# Fitting a helical minibinder to a Bacillales RING-type E3 ubiquitin transferase

This site on a RING-type E3 ubiquitin transferase from Bacillales posed a problem of mixed chemistry. A long helix rich in nonpolar side chains lay beside a patch where hydrophobic residues mingled with charges and exposed backbone. A 64-residue minibinder, made of two helices joined by a short loop, had to suit both surfaces.

Target sequence: MCIPHNEIERQAYIMSEKIRKNSIYKPIRLDFINGKSTEFKNQALEDIGDGKDLPLVSQIILEDKEGTRFGIEPNEIGLRYAAGEITYKEYKQLQNKESKLFIGYVTALSSGFLLISWAALKLFFM

Starting binder sequence: SPLVDFILEGQEAFSEMLYKAVSDAYLSGRISAKDIQIYIEIHRTTAEMFQEMIDEYREAKAHQ

The two are predicted to dock like this:
Amino acid sequence: MCIPHNEIERQAYIMSEKIRKNSIYKPIRLDFINGKSTEFKNQALEDIGDGKDLPLVSQIILEDKEGTRFGIEPNEIGLRYAAGEITYKEYKQLQNKESKLFIGYVTALSSGFLLISWAALKLFFM
Amino acid sequence: SPLVDFILEGQEAFSEMLYKAVSDAYLSGRISAKDIQIYIEIHRTTAEMFQEMIDEYREAKAHQ
Repeated sequence: MCIPHNEIERQAYIMSEKIRKNSIYKPIRLDFINGKSTEFKNQALEDIGDGKDLPLVSQIILEDKEGTRFGIEPNEIGLRYAAGEITYKEYKQLQNKESKLFIGYVTALSSGFLLISWAALKLFFM
Repeated sequence: SPLVDFILEGQEAFSEMLYKAVSDAYLSGRISAKDIQIYIEIHRTTAEMFQEMIDEYREAKAHQ
């Protein structure tokens, strides 16, 4: 069983297509965290296969009936908003953020455990 | 070697568990794309390094 990678990027892209399909607002474009963008052309997003070089989607730009453009994140709360299930105020309120300490801990644990595993293999296998 | 197999399986399971926790937090809206960018880059590098370790070990075992 392989350690997963790029799955977060793949799931965000898949969620973006779900939002496009279910949005009551006009889908305009998809923005990526690296600054690149892909415009919707009233068509499904392209299939990405395994998504090896796919950057992380940062937001989806939608347009309301008055022509006002706004961005939402490609997550479950964003899908609820795009589908008209919650208001924009509710969307902003439901976007609760984990502590940056959580991300720091997980990052340190992941890299630290790999380094320890690497050292152990070198000592026992070499 | 049972010890090496244990280490490889443990690292894979641990890394998968952490990755899924971060993925769930992101997809549920609890963390933003900005907050996890560093983790994603480190995790990708870690996954590639671990796969190389597995390949190297299996290749050496096959030549015993």

Each round compared a variant with the incumbent, the best design so far, and every replacement was in the binder. All structures and outcomes here were predicted computationally, and none was tested by experiment.

## Round 1: R30I/D35F

R30I/D35F was predicted to render the binder less potent at binding the target. In the starting design, loop residue R30 formed a salt bridge with target E98, and D35 on the second helix formed one with target K100. Nonpolar side chains could preserve neither, which may explain the loss, but the variant could not be placed reliably enough to check.

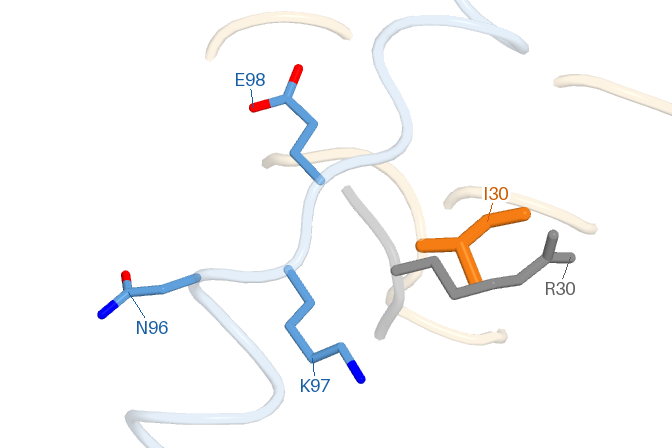
R30I near target N96, K97 and E98, with the old side chain in gray, the new one in orange and target residues in blue. Here and below, any dashes link polar atoms that lie close in one sampled model; the text follows the consensus of the predictions, so the two can differ.

## Round 2: G29R/D35E

For G29R/D35E, the computed call was far worse. Loop residue G29 had only grazed target N75, I77, Q95 and N96. Arginine may have crowded this turn, while glutamate kept the charge of D35 but changed its reach toward target K100. No dependable structure emerged to separate these possibilities.

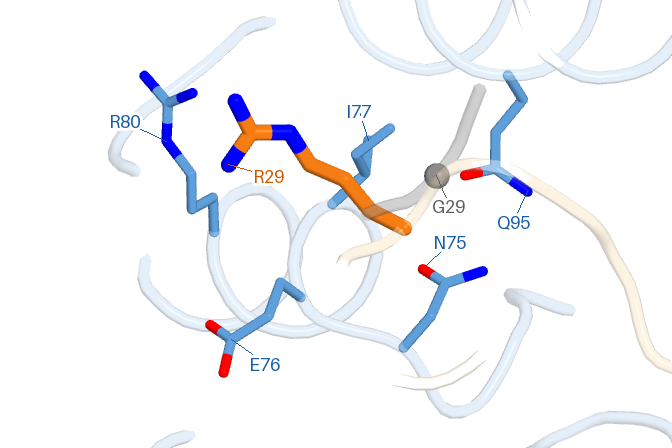
G29R beside target N75, E76, I77, R80 and Q95.

## Round 3: G29T/S32Y

Predicted binding after G29T/S32Y was weaker. Both original loop residues were small, and S32 had just brushed target E73. A branched threonine and an aromatic ring may have demanded too much room, although the variant's placement was uncertain.

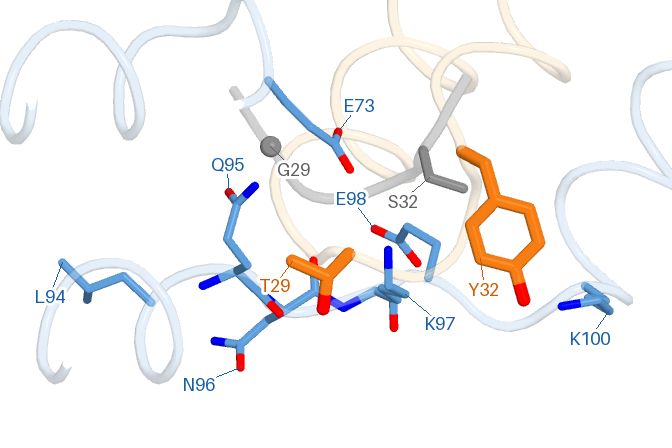
S32Y and G29T laid onto the earlier design's pose, near target E73, Q95, N96 and E98.

## Round 4: F14M/G29T

According to the structural model, F14M/G29T greatly decreased binding. F14 on the first helix had rested against target L109 and F113, and the new contacts could not be established. Threonine at position 29 was shared with the previous round, but neither variant separated its effect from that of its companion.

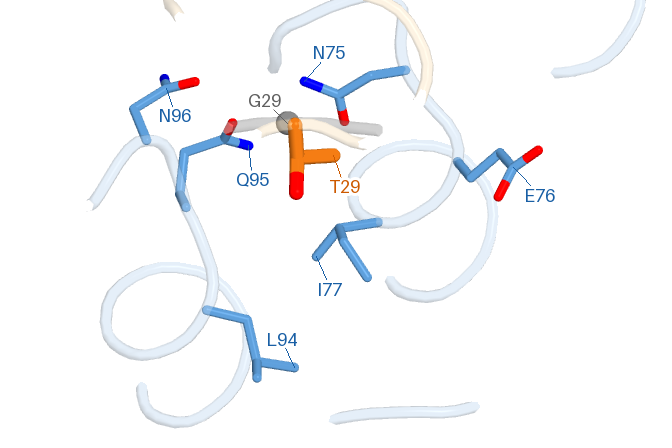
G29T among target N75, E76, I77, L94, Q95 and N96.

## Round 5: I36E

I36E made predicted binding weaker. I36 on the second helix had packed against target I8. The variant gave no trustworthy pose, but a charge at a nonpolar contact probably carried a cost, since carboxylates shed water reluctantly. The starting design remained the incumbent.

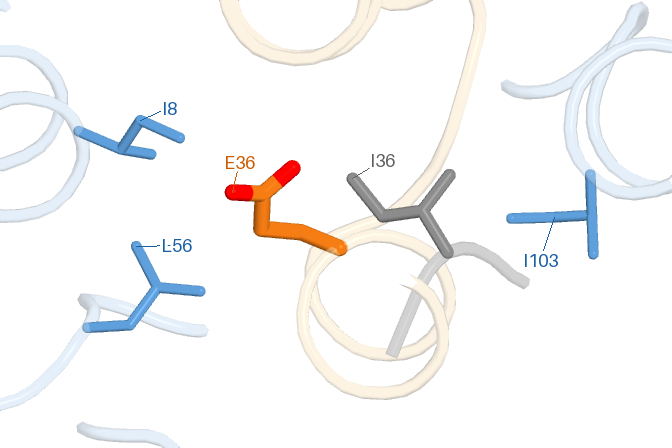
I36E with target I8, L56 and I103.

## Round 6: S23L

Introducing S23L was predicted to raise binding. Serine on the first helix had touched target I8, whereas leucine also reached target E7 and Q11. The larger nonpolar side chain probably filled space that serine left open. Contacts shifted elsewhere too, including the loss of a hydrogen bond from binder Q11 to target S117. The S23L variant became the incumbent.

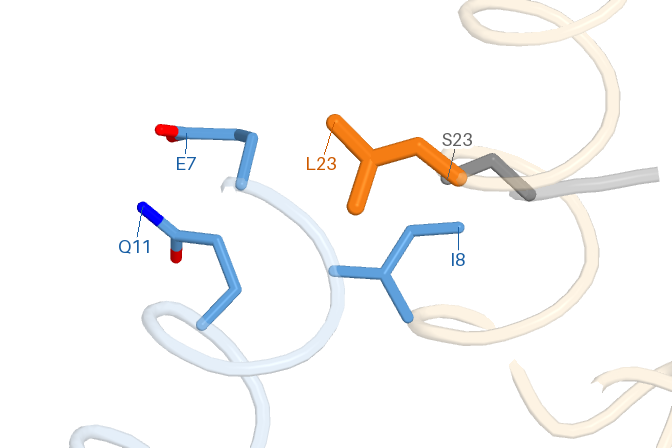
S23L facing target E7, I8 and Q11.

## Round 7: E16F/S32H

E16F/S32H rendered the binder less potent in the prediction. Both original residues had made only glancing contact in the incumbent. F16 on the first helix now met target P4, while H32 hydrogen-bonded to target E73 and lay against target Q95. Other contacts came and went, with no clear explanation for the decline. Both replacements were dropped despite their added contacts.

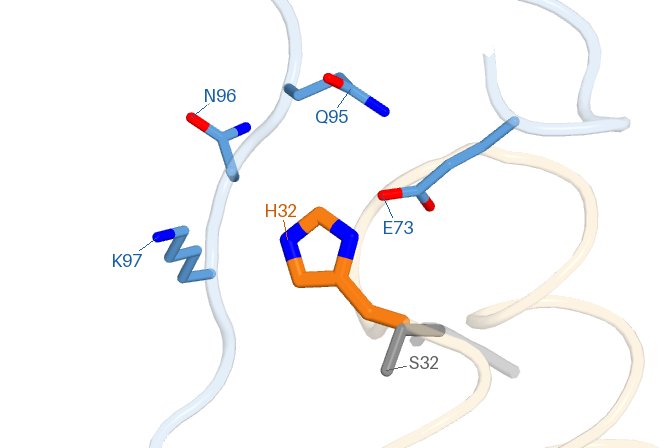
S32H near target E73, Q95, N96 and K97.

## Round 8: I31Y

The modelled call on I31Y was better. In the loop, isoleucine had leaned on target F102. Tyrosine kept that contact, extended to target E98, S99 and I103, and hydrogen-bonded to the S99 backbone. A ring with a polar tip plausibly suited this border between polar and oily surfaces. I31Y joined S23L in the incumbent.

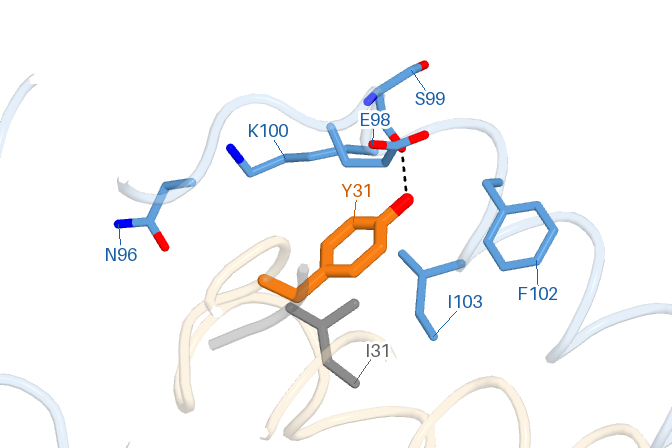
I31Y with target E98, S99, F102 and I103.

## Round 9: R30Y

Computed binding after R30Y was about the same. In this incumbent, R30 touched target E98 without the earlier salt bridge. Tyrosine also touched E98, and their backbones shared a hydrogen bond. Neither interaction required a positive charge, which may explain the tolerance. The incumbent kept arginine.

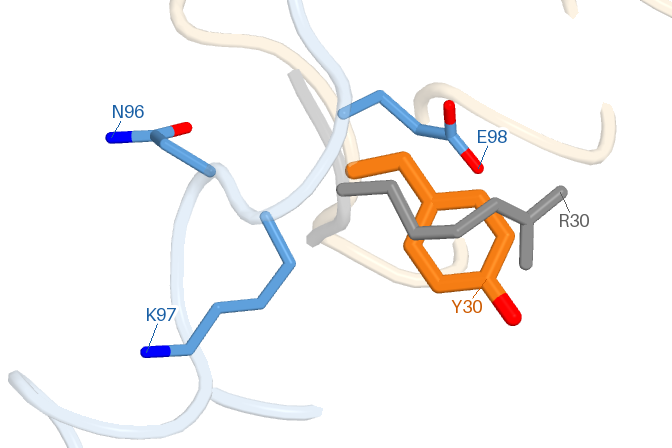
R30Y beside target N96, K97 and E98.

## Round 10: Y19F/H43G

In the structural model, Y19F/H43G sharply decreased binding. Y19 on the first helix had packed against target I3, E7 and I8 and hydrogen-bonded to the target backbone at H5, E7 and I8. H43 on the second helix had met target M1 and H5. Phenylalanine removed a hydroxyl, and glycine removed a whole side chain while probably loosening the helix. Either could have mattered, and the variant, which lacked a reliable pose, was set aside.

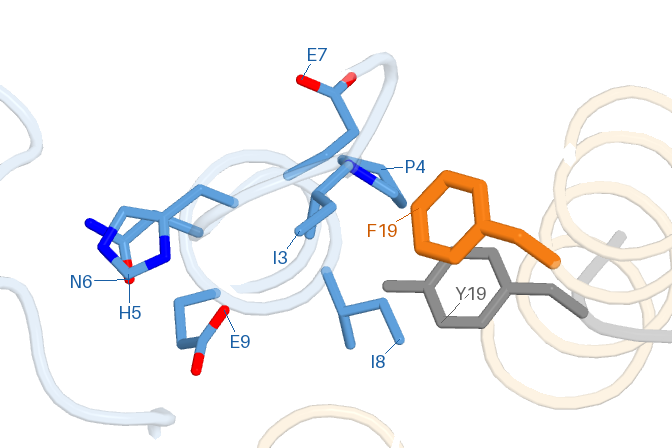
Y19F along the target stretch from I3 to E9.

## Round 11: Q11F/Y31I

Q11F/Y31I made modelled binding stronger. Binder Q11 on the first helix had contacted target F113 and S117, while phenylalanine settled against F113. Restoring I31 gave up tyrosine's broader contacts and left the one with target F102.

The new incumbent, Q11F/S23L, differed from the round 6 design only by Q11F and ranked above it. That pointed to a benefit from phenylalanine, probably through aromatic packing, without showing that the return to isoleucine itself helped.

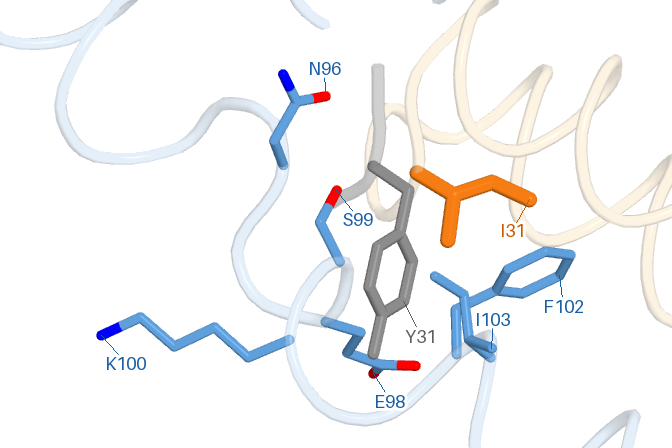
Y31I near target E98, S99, F102 and I103.

## Round 12: L23H/A60V

Introducing L23H/A60V was predicted to lower binding substantially. Histidine retained leucine's contact with target I8 but lost target Q11, and binder Y19 lost its hydrogen bonds to the target backbone at H5 and E7. Near the end of the second helix, valine touched target F125 as alanine had. The contacts made L23H the likelier cause, though it was not tested alone. Neither replacement was kept.

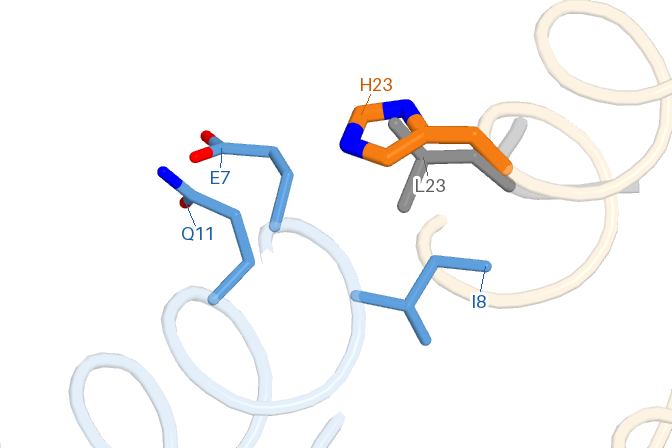
L23H facing target E7, I8 and Q11.

## Round 13: F50Y

F50Y rendered the binder less potent in the model. The ring on the second helix stayed against target F113 and L114 and gained a hydrogen bond to target S117, while binder M53 lost contact with L114. The new bond may not have repaid the cost of burying a hydroxyl in oily surroundings. F50 was retained.

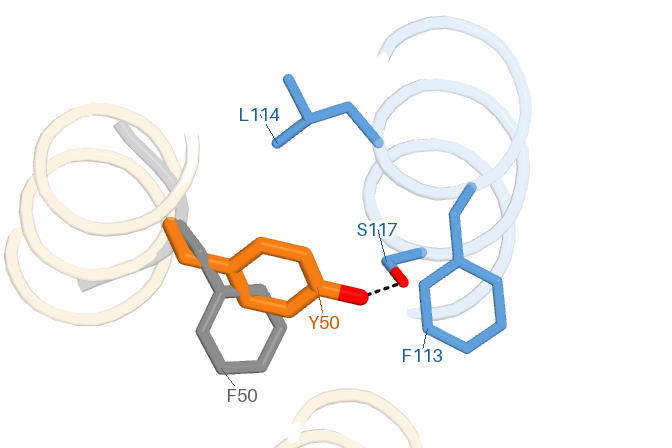
F50Y against target F113, L114 and S117.

## Round 14: S28N

For S28N, the predicted call was no real difference. Serine at the end of the first helix had skimmed target I77, and asparagine only skimmed target E76 and I77. The position seemed too peripheral for this exchange to matter, and the incumbent stood.

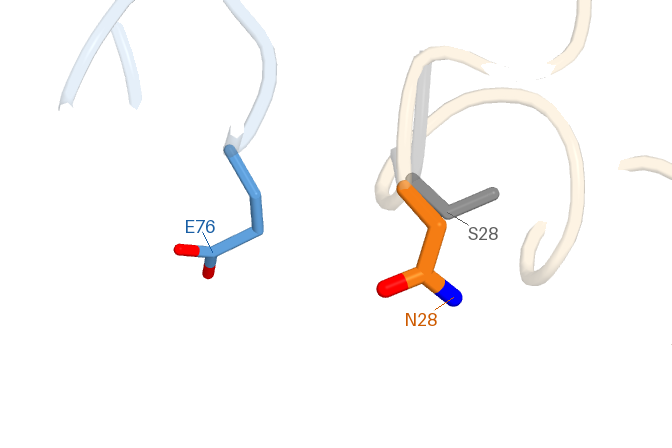
S28N near target E76.

## Round 15: A60M

Expected binding after A60M was essentially unchanged. Alanine and methionine both rested on target F125, so the longer side chain found no new partner. Alanine stayed.

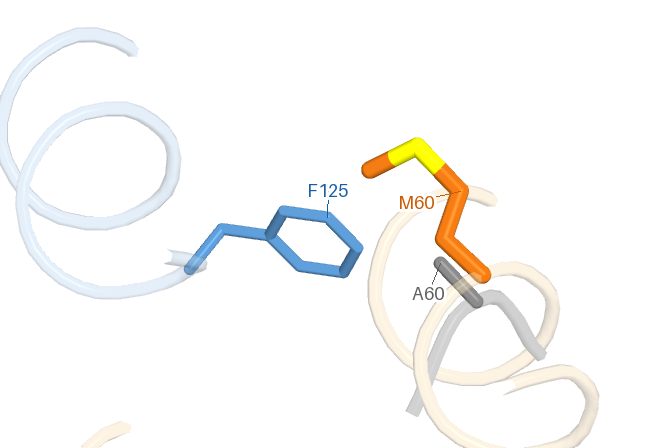
A60M beside target F125.

## Round 16: Y26F

According to the structural model, Y26F increased binding. The ring on the first helix kept its contacts with target I8, A12 and L56 but gave up a hydrogen bond to the backbone of target V57. As at position 50, a nonpolar setting apparently favored the plain ring even when a hydroxyl could find a partner. The incumbent became Q11F/S23L/Y26F.

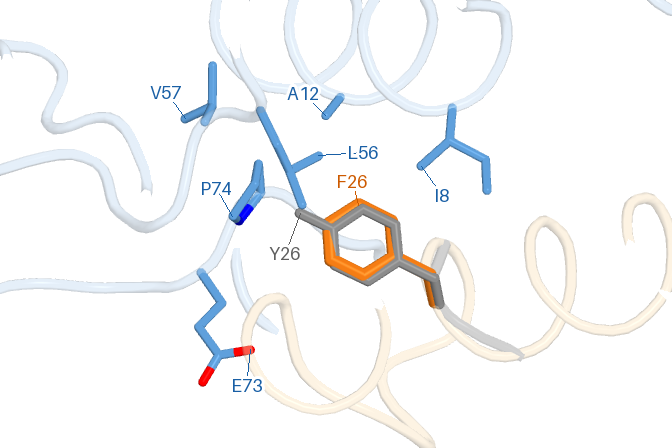
Y26F among target I8, A12, L56 and V57.

## Round 17: K20W/G29N

K20W/G29N made predicted binding much weaker. On the first helix, tryptophan met target P4 where lysine had met target I3. G29 had shared a backbone hydrogen bond with target N96, whereas asparagine bonded to target N75 and the L94 backbone and touched I77. Binder F26 also lost target L56. The turn may have needed glycine's small size or flexibility, but K20W could have contributed. Both were discarded.

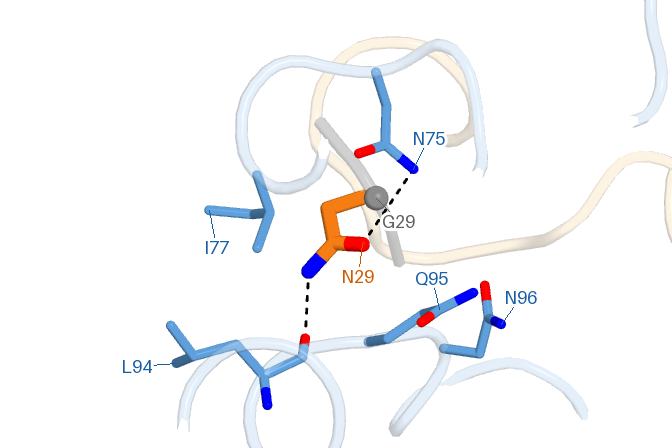
G29N with target N75, I77, L94, Q95 and N96.

## Round 18: L18Y/Y19W

Introducing L18Y/Y19W left computed binding roughly intact. Position 18 on the first helix kept its contact with target V106. W19 still packed against target I3 and I8 but lacked tyrosine's hydrogen bonds to the target backbone. The larger rings may have compensated, although the contacts did not settle this. The incumbent was unchanged.

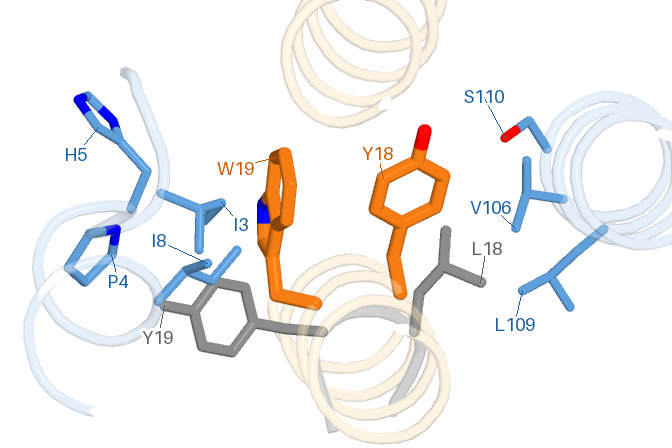
Y19W and L18Y near target I3, P4, I8, V106 and L109.

## The final design: Q11F/S23L/Y26F

The round 16 variant was the best of the series. It ranked far above the start in predicted binding, and its interface was modelled with confidence.

Final binder sequence: SPLVDFILEGFEAFSEMLYKAVLDAFLSGRISAKDIQIYIEIHRTTAEMFQEMIDEYREAKAHQ

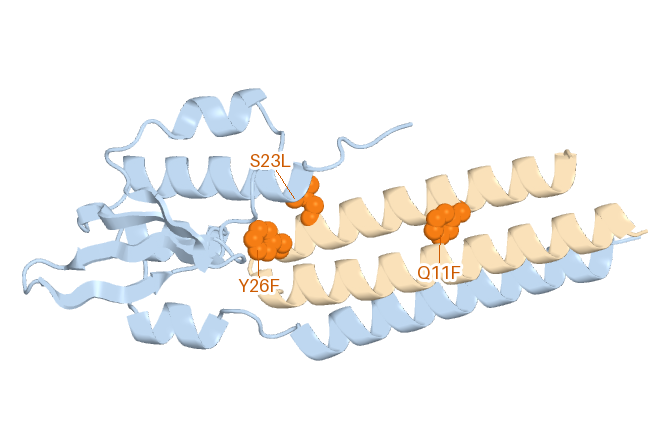
The whole final complex, with the target in pale blue, the binder in pale orange and side chains differing from the start as orange spheres.

## What this target wanted from a binder

The predictions favored nonpolar packing on both target surfaces. Along the target's long helix, binder F11, F14 and F50 gathered around target F113, with binder M53 and Y57 continuing toward target L121 and F125. Around target I8, the preferred binder residues were leucine at 23, phenylalanine at 26 and isoleucine at 36. Tyrosine at 19 added hydrogen bonds to the target backbone, though tryptophan was tolerated alongside L18Y.

In and near the binder's loop, the best-ranked designs kept G29, S32 and D35. Every variant that altered them fared worse, although always with a second replacement present. Position 31 accepted isoleucine or tyrosine, with tyrosine ahead in the only direct comparison, and the single replacements at 28, 30 and 60 made little difference.

The predictions argued against a negative charge at 36, ring hydroxyls at 26 and 50, and trimming Y19 and H43 together. Where the target was oily, they favored a well-fitted nonpolar side chain over an extra hydrogen bond.